Scientist: The binder covers a patch of helices and adjoining loops on the target, a resolvase HTH domain-containing protein from Alphaproteobacteria. That surface offers exposed tyrosines, charged side chains and open backbone.

The target sequence is MTQYDPAPAIALIASIQTQLDRLKALVQTSQATPDPKDARNKLPDGKLTPRGVEVCYRLFDAGKTRYAVSEAMGISYGAATYRYGAWEKEGGPDREKQPLA

The starting nanobody is QVQLQESGGGLVQPGGSLRLSCAASGLTFSNYHMGWFRQAPGKEREFVAMIDASGGSADYADSVKGRFTISRDNGKNTVYLQMDSLKPEDTAVYYCAAEDASSDGASSPRELLSWGQGTQVTVSS

Here is the predicted structure of the unmutated complex.
Amino acid sequence: MTQYDPAPAIALIASIQTQLDRLKALVQTSQATPDPKDARNKLPDGKLTPRGVEVCYRLFDAGKTRYAVSEAMGISYGAATYRYGAWEKEGGPDREKQPLA
Amino acid sequence: QVQLQESGGGLVQPGGSLRLSCAASGLTFSNYHMGWFRQAPGKEREFVAMIDASGGSADYADSVKGRFTISRDNGKNTVYLQMDSLKPEDTAVYYCAAEDASSDGASSPRELLSWGQGTQVTVSS
């Protein structure tokens, strides 16, 4: 005779999913308003780090113009235009967002 | 020496249209991103529109999107701003601006932009 009752396991799965959702929300909230002037966004020569690229993309997600991004990030309009093209190619607002380190 | 000369400003009624021109000299025009900014009395200069050097891809402030159109004619070294459905809040001095597309990308627009002298646009009923 099997003694298996799936109800406790199903409840545990639901609880884990809820806690994962809460953790995801906490991580996303800490990244919801990144500082475009954060020193970690740029290399010493002023080029964007991978963190800086994701910050740039999040500004585009928020509907910022390429000019507004260039001013906020301290990069040329041309650099922001290049990033805009890359952002669109990766799926724009529907892209897989990267964590900010 | 980059020189930018705006023209086409004037007085217009609400709902009217104007076309601004900016003639550029002292540059290889096809190597420059070109744009328009404006400054109303007592306000900071604000972005209006910009068109890239390479493809004519354009960027617009939300307040003018759908009403203003930036274009360029590389044969005439001229950038244009077609302004339709004008509103009193569009009243400002309009400035032409240029950024060298060959810059290394590490500097902000405040450091890189060359500016014209401005042309007055007044929208009044």

Colleague: Every structure and outcome here is computed, so any verdict on binding is a prediction, not a measurement. Numbering runs sequentially along each chain. Each step mutates the binder's template, the best design so far, and is compared with it.

Scientist: Take Gly105Tyr with Leu112Gly, in CDR3. The glycine makes a backbone hydrogen bond with target Ser76, and the leucine rests against the same residue. What happens?

Colleague: The pair ranks lower. Tyr105 reaches target Lys47, but Gly112 has no lasting contact, and binder residues 105 and 107 lose their backbone bonds to Ser76. New hydrogen bonds elsewhere apparently don't compensate.

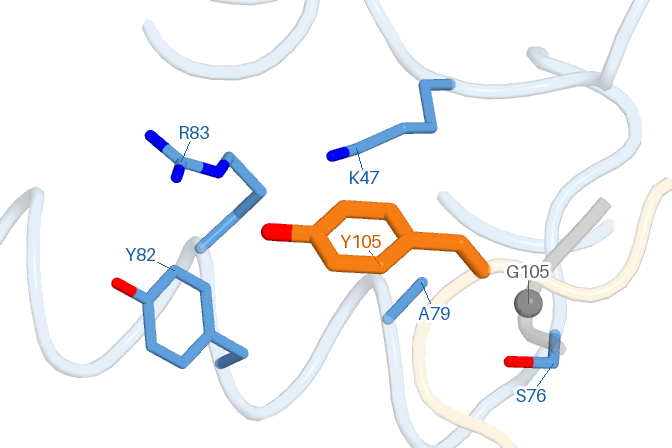
Gly105Tyr near target Lys47 and Ser76, with the old residue gray, the new side chain orange and the target blue. Here and below, any dashes link polar atoms that lie close in one sampled model; the discussion ignores those that don't recur across predictions.

Scientist: And Gly105Arg alone, at that same backbone contact?

Colleague: It ranks lower too. The arginine only grazes the target, and the same bonds to Ser76 disappear. Glycine probably allows a close approach or backbone bend that these large residues don't.

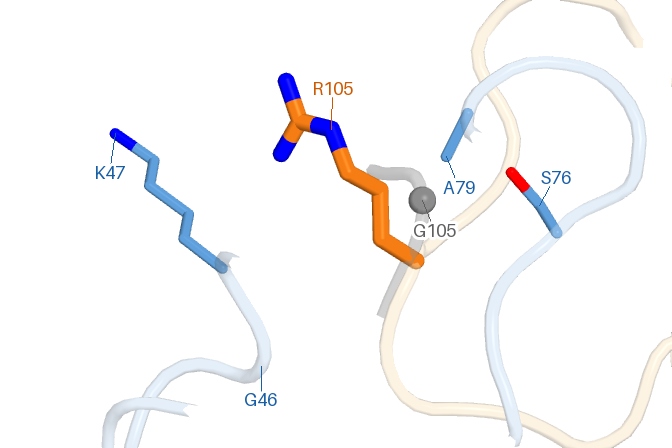
Gly105Arg with target Gly46, Lys47 and Ser76.

Scientist: What about Ala106Leu with Ser108Tyr? The alanine lies against target Gly46, the serine against target Gly74.

Colleague: That ranks far lower. Tyr108 takes over Gly105's role as a backbone partner of target Ser76, Leu106 just brushes target Ala79, and binder Arg110 loses its salt bridge to target Glu71. The added bulk may displace the loop.

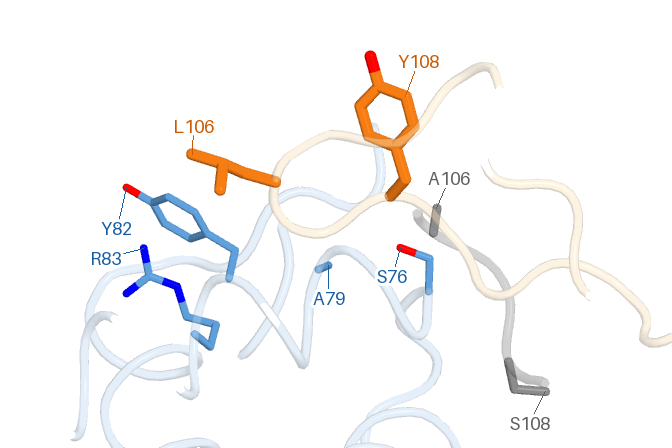
Ala106Leu and Ser108Tyr near target Ser76 and Ala79, with the old binder laid onto the new pose.

Scientist: Suppose those two glycine-facing positions get Ala106Ser and Ser108Ile.

Colleague: Again the design ranks far lower. Ser106 finds no stable partner and Ile108 hardly meets the target. Binder Gly105, Pro109 and Leu112 lose contacts too, suggesting a loop-wide disturbance that could come from either mutation.

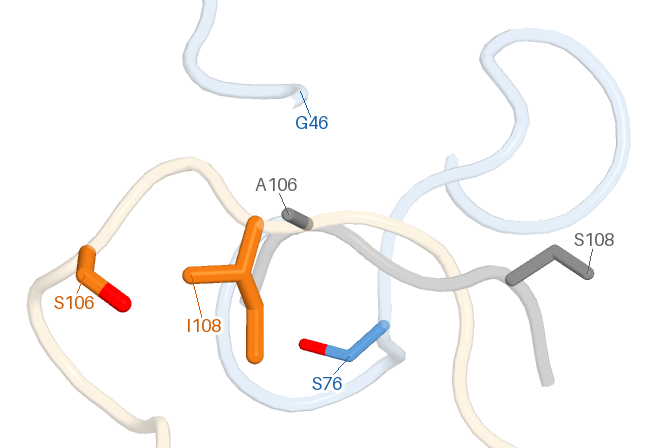
Ala106Ser and Ser108Ile near target Gly46 and Ser76, with the old binder laid onto the new pose.

Scientist: Now Asp59Glu with Ser108Ile. Ser108 touches target Gly74. Asp59, in CDR2, sits against target Thr65, Arg66 and Tyr77, bonds to the backbone of Arg66 and Tyr67, and forms a salt bridge with Arg66.

Colleague: This combination ranks far lower. Glu59 keeps the polar bonds but leaves Tyr77, Ile108 bonds through its backbone to target Ser76, and the binder shifts. Glutamate's extra length may matter, but Ser108Ile was also in the previous setback.

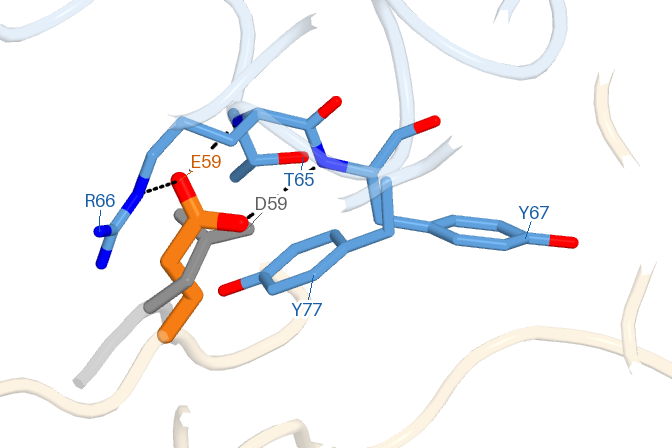
Asp59Glu with target Thr65, Arg66, Tyr67 and Tyr77.

Scientist: How does Ser107Asn fare? The serine's backbone bonds with that of target Ser76.

Colleague: It ranks lower. Asn107 moves against target Lys47 and Leu48, the pose shifts, and binder Ser108 pairs with Ser76 instead. Asparagine's different backbone preferences may put the loop out of register.

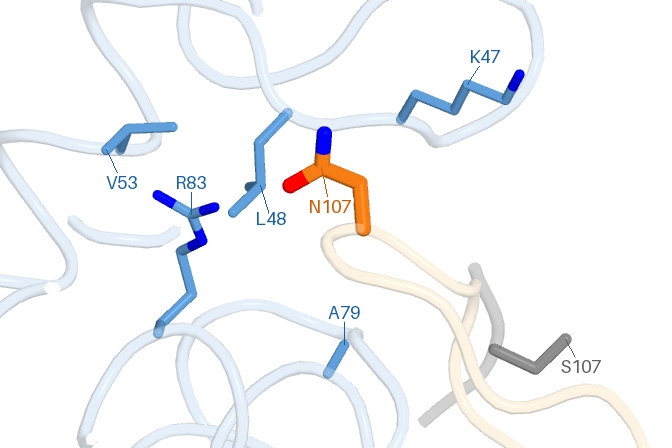
Ser107Asn near target Lys47 and Leu48, with the old binder laid onto the new pose.

Scientist: Consider Ser57Trp with Asp59Gln. Ser57 hydrogen-bonds to target Arg66, and Asp59 holds the network around it.

Colleague: They rank far lower, and no reliable complex emerges. Glutamine removes the charge that complements Arg66, while tryptophan adds considerable bulk nearby. Either could be responsible.

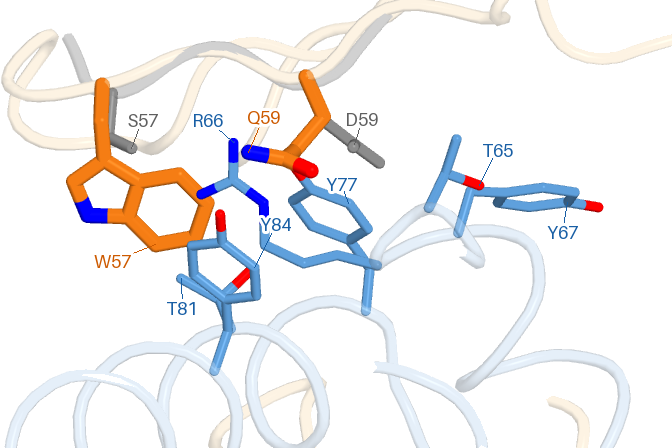
Ser57Trp and Asp59Gln near target Arg66, Tyr67 and Tyr77, with the variant laid onto the earlier pose.

Scientist: What of Ala106Val with Ser108Arg, back opposite target Gly46 and Gly74?

Colleague: The result ranks lower. Both new residues merely skim the target, binder Gly105 loses its bond to target Ser76, and binder Glu99 loses its bond to the backbone of target Gly78. The loop seems to seat poorly with these side chains.

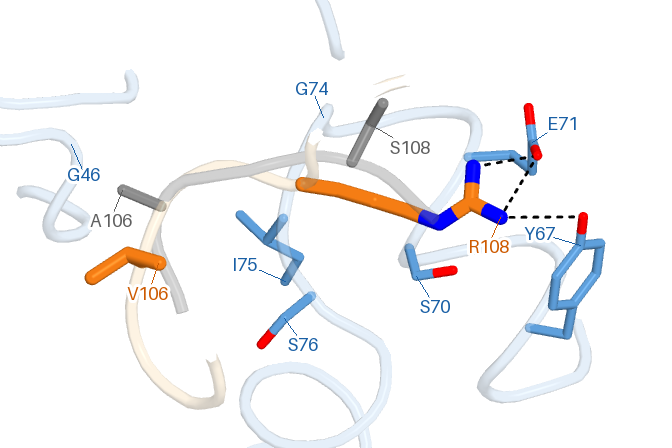
Ala106Val and Ser108Arg with target Gly46, Gly74 and Ser76.

Scientist: In CDR1, His33 lies against target Tyr77 and Gly78. What does His33Val do?

Colleague: Valine ranks lower. It touches Tyr77 but no longer Gly78, although binder Asp59 gains a hydrogen bond to Tyr77. Histidine's flat ring probably covers this spot better.

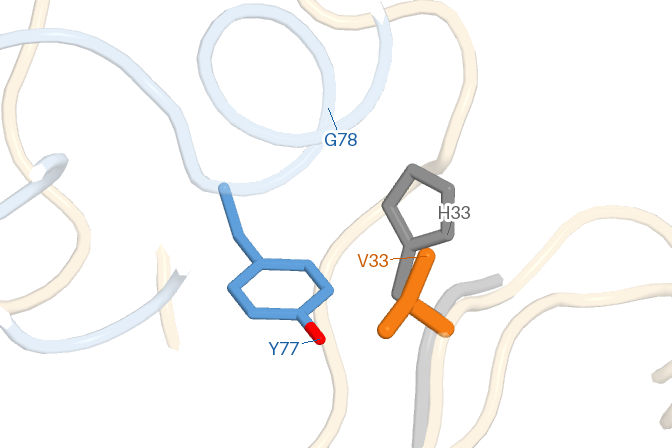
His33Val with target Tyr77 and Gly78.

Scientist: And Ala58Leu in CDR2? The alanine bonds to target Arg66 through its backbone.

Colleague: Leucine ranks higher and joins the template. The backbone bond stays, and binder Asp59 gains a hydrogen bond to target Tyr77. Leucine adds no contact itself, so it may steady the strand carrying Asp59. That new bond can't be the whole explanation, since His33Val had it too.

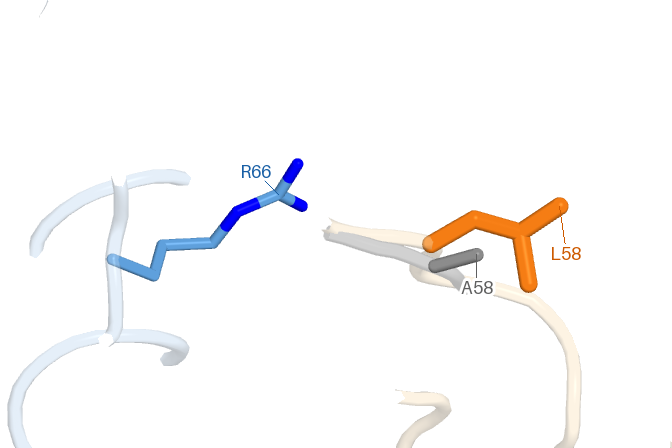
Ala58Leu with target Arg66.

Scientist: Then Ser107Leu with Ser108Pro. The first serine pairs with the backbone of target Ser76, and the second touches target Gly74.

Colleague: Together they rank higher, and both enter the template. Those contacts persist, and binder Arg110 adds a backbone hydrogen bond with target Glu71. Proline restricts backbone motion and leucine may support the loop's shape, but their contributions aren't separated.

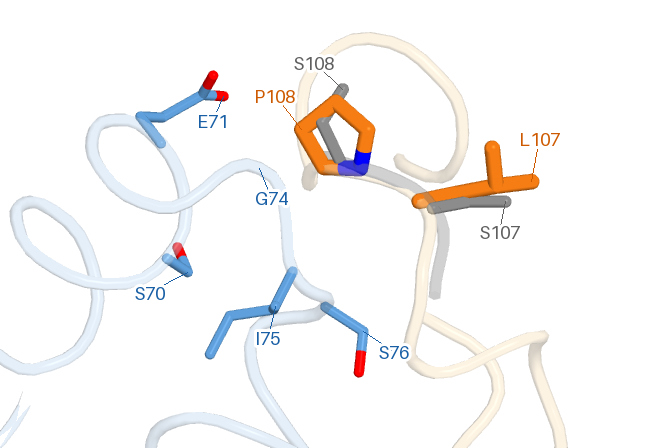
Ser107Leu and Ser108Pro with target Glu71, Gly74 and Ser76.

Scientist: What about Ala106Thr with Pro108Ser? Ala106 faces target Gly46, and Pro108 target Gly74.

Colleague: The pair ranks about level, so the template stays. Thr106 touches Gly46 and also target Lys47, while Ser108 keeps Gly74. Proline seems dispensable here, unless threonine offsets its loss.

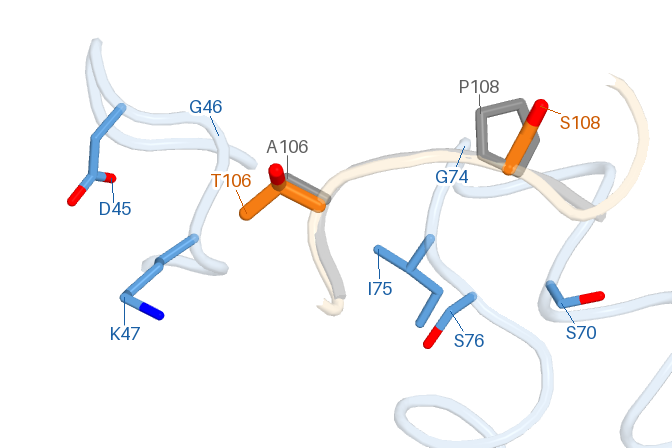
Ala106Thr and Pro108Ser with target Gly46, Lys47 and Gly74.

Scientist: Take Ser57Glu with Leu58Lys. Both old residues hydrogen-bond to target Arg66, the leucine through its backbone.

Colleague: That ranks lower. Glu57 forms a salt bridge with Arg66 but also approaches target Glu88, a like charge. Lys58 keeps the backbone bond, while binder Asp59 loses its bond to target Tyr77. Repulsion or the missing leucine could outweigh the salt bridge.

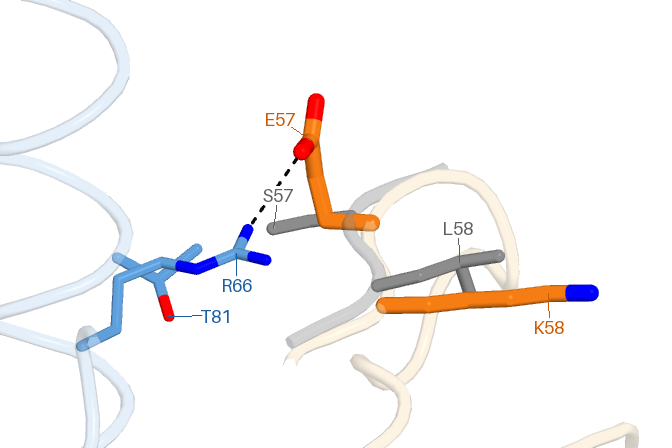
Ser57Glu and Leu58Lys with target Arg66 and Thr81.

Scientist: Met50, in CDR2, rests on target Tyr77. How does Met50Asp compare?

Colleague: It ranks far lower, with no dependable placement on the target. Methionine's long, flexible, nonpolar side chain suits an aromatic ring. Aspartate probably loses that packing and brings a charge that is costly to bury.

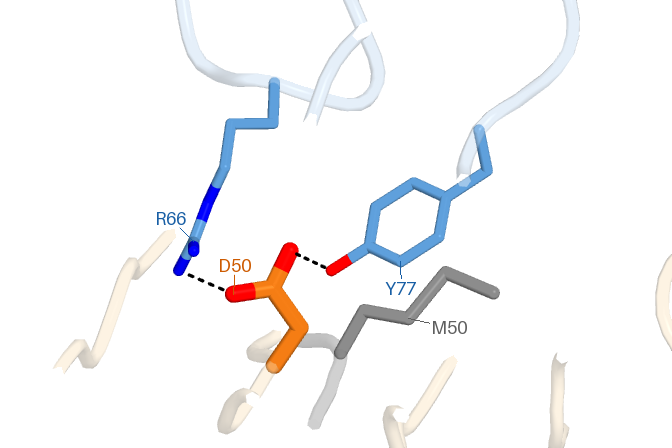
Met50Asp with target Arg66 and Tyr77.

Scientist: Now Leu58Thr with Ala106Leu. Leu58 has its backbone bond to target Arg66, and Ala106 touches target Gly46.

Colleague: This design ranks far lower. Thr58 keeps the bond and Leu106 contacts target Gly46 and Lys47, but the bond from binder Asp59 to target Tyr77 goes. The contacts don't readily explain so large a drop.

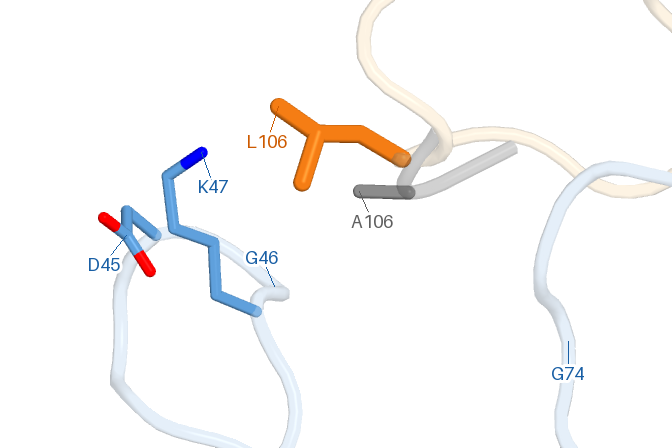
Ala106Leu with target Asp45, Gly46 and Lys47.

Scientist: And Leu58Gln with Pro109Ile? Leu58 bonds to target Arg66, while the proline nestles against target Tyr67, Ser70 and Glu71.

Colleague: Those rank far lower. Gln58 keeps its bond, and Ile109 retains proline's partners and adds target Tyr77. However, binder Asp59 loses its bond to Tyr77, and binder Arg110 its backbone bond with Glu71. Proline's rigidity may be worth more than extra reach, though glutamine could share the blame.

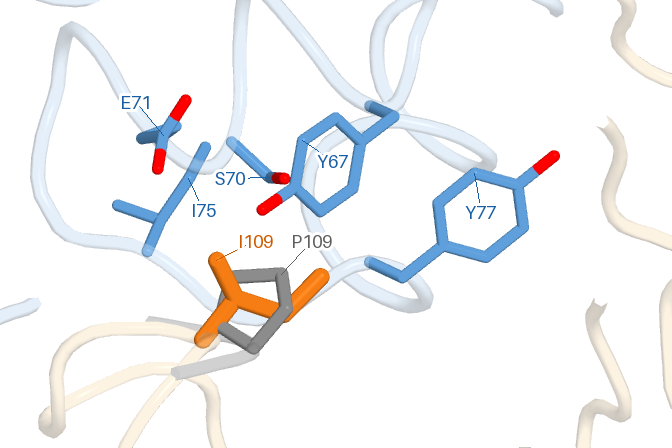
Pro109Ile with target Tyr67, Ser70, Glu71 and Tyr77.

Scientist: Suppose Leu58Gln, at that Arg66 contact, comes with Leu112Arg, where leucine touches target Ser76.

Colleague: It also ranks far lower. Gln58 still bonds to Arg66, but Arg112 makes no persistent contact. The same Asp59 and Arg110 bonds vanish, and binder His33 leaves target Gly78. A charged residue may fit poorly at 112, but the shared Leu58Gln prevents a firm conclusion.

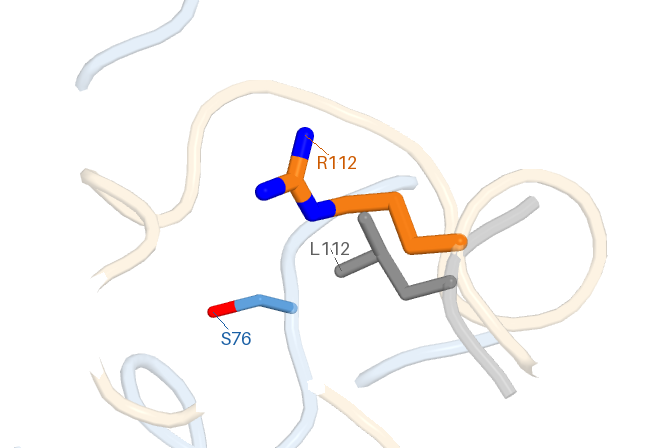
Leu112Arg with target Ser76.

Scientist: What does Leu107Tyr do to the backbone pairing with target Ser76?

Colleague: Tyrosine ranks far lower. The pairing is gone, and Tyr107 only brushes target Gly74. Binder Pro108 leaves Gly74, and binder Arg110 loses its salt bridge and backbone bond with target Glu71. The ring probably doesn't fit the loop shape that leucine and serine allow.

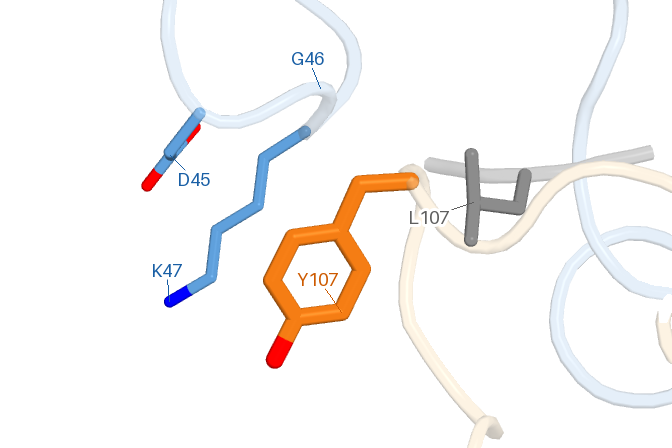
Leu107Tyr near target Asp45, Gly46 and Lys47, with the old binder laid onto the new pose.

Scientist: And Met50Val with Leu107Ile? Met50 lies on target Tyr77, and Leu107 pairs with target Ser76.

Colleague: The pair ranks far lower, with no trustworthy pose. Both stay hydrophobic, but valine shortens the reach toward Tyr77, and isoleucine branches next to the backbone. Shape likely matters at one or both positions.

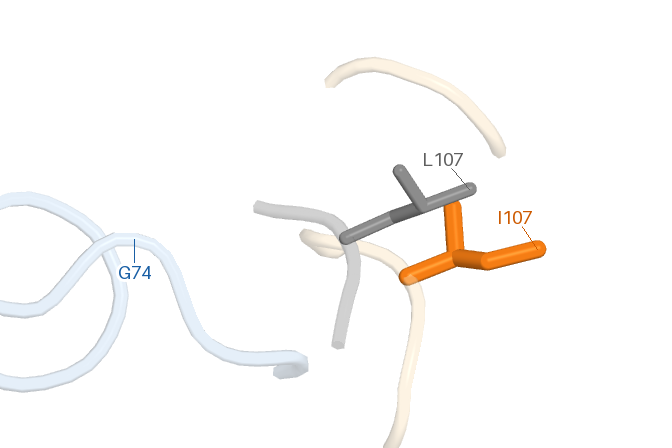
Leu107Ile with target Gly74.

Scientist: Which design comes out best?

Colleague: The template carrying Ala58Leu, Ser107Leu and Ser108Pro. It ranks far higher than the start, with a confidently predicted interface.

Its sequence is QVQLQESGGGLVQPGGSLRLSCAASGLTFSNYHMGWFRQAPGKEREFVAMIDASGGSLDYADSVKGRFTISRDNGKNTVYLQMDSLKPEDTAVYYCAAEDASSDGALPPRELLSWGQGTQVTVSS

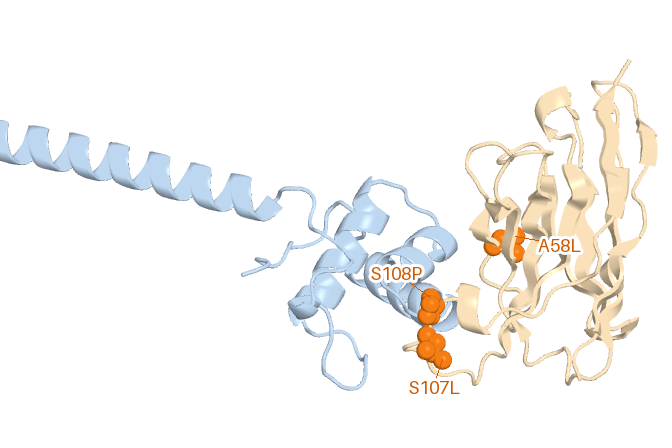
The final complex, with the target pale blue, the binder pale orange and the changed side chains as orange spheres.

Scientist: So what does this target want from a binder?

Colleague: Around target Arg66 and Tyr77, the predictions favor a short acid at binder position 59, with Ser57 and Leu58 beside it, plus Met50's nonpolar reach and His33's ring. Framework Phe37 and Phe47 cover target Tyr67, and Glu99 bonds to the backbone of target Tyr77 and Gly78, though those binder residues go untested.

Along target Gly74 to Ser76, the predictions favor a CDR3 that preserves backbone pairing: glycine at 105, a small residue such as alanine at 106, leucine at 107, and proline or perhaps serine at 108. Pro109 and Leu112 supply nonpolar contacts, and Arg110 complements target Glu71. Several of these preferences rest only on paired mutations.

They argue against a charge at 50, large residues at 105, 106 or 108, asparagine or tyrosine at 107, and any new contact that comes at the cost of the backbone bonds to target Ser76.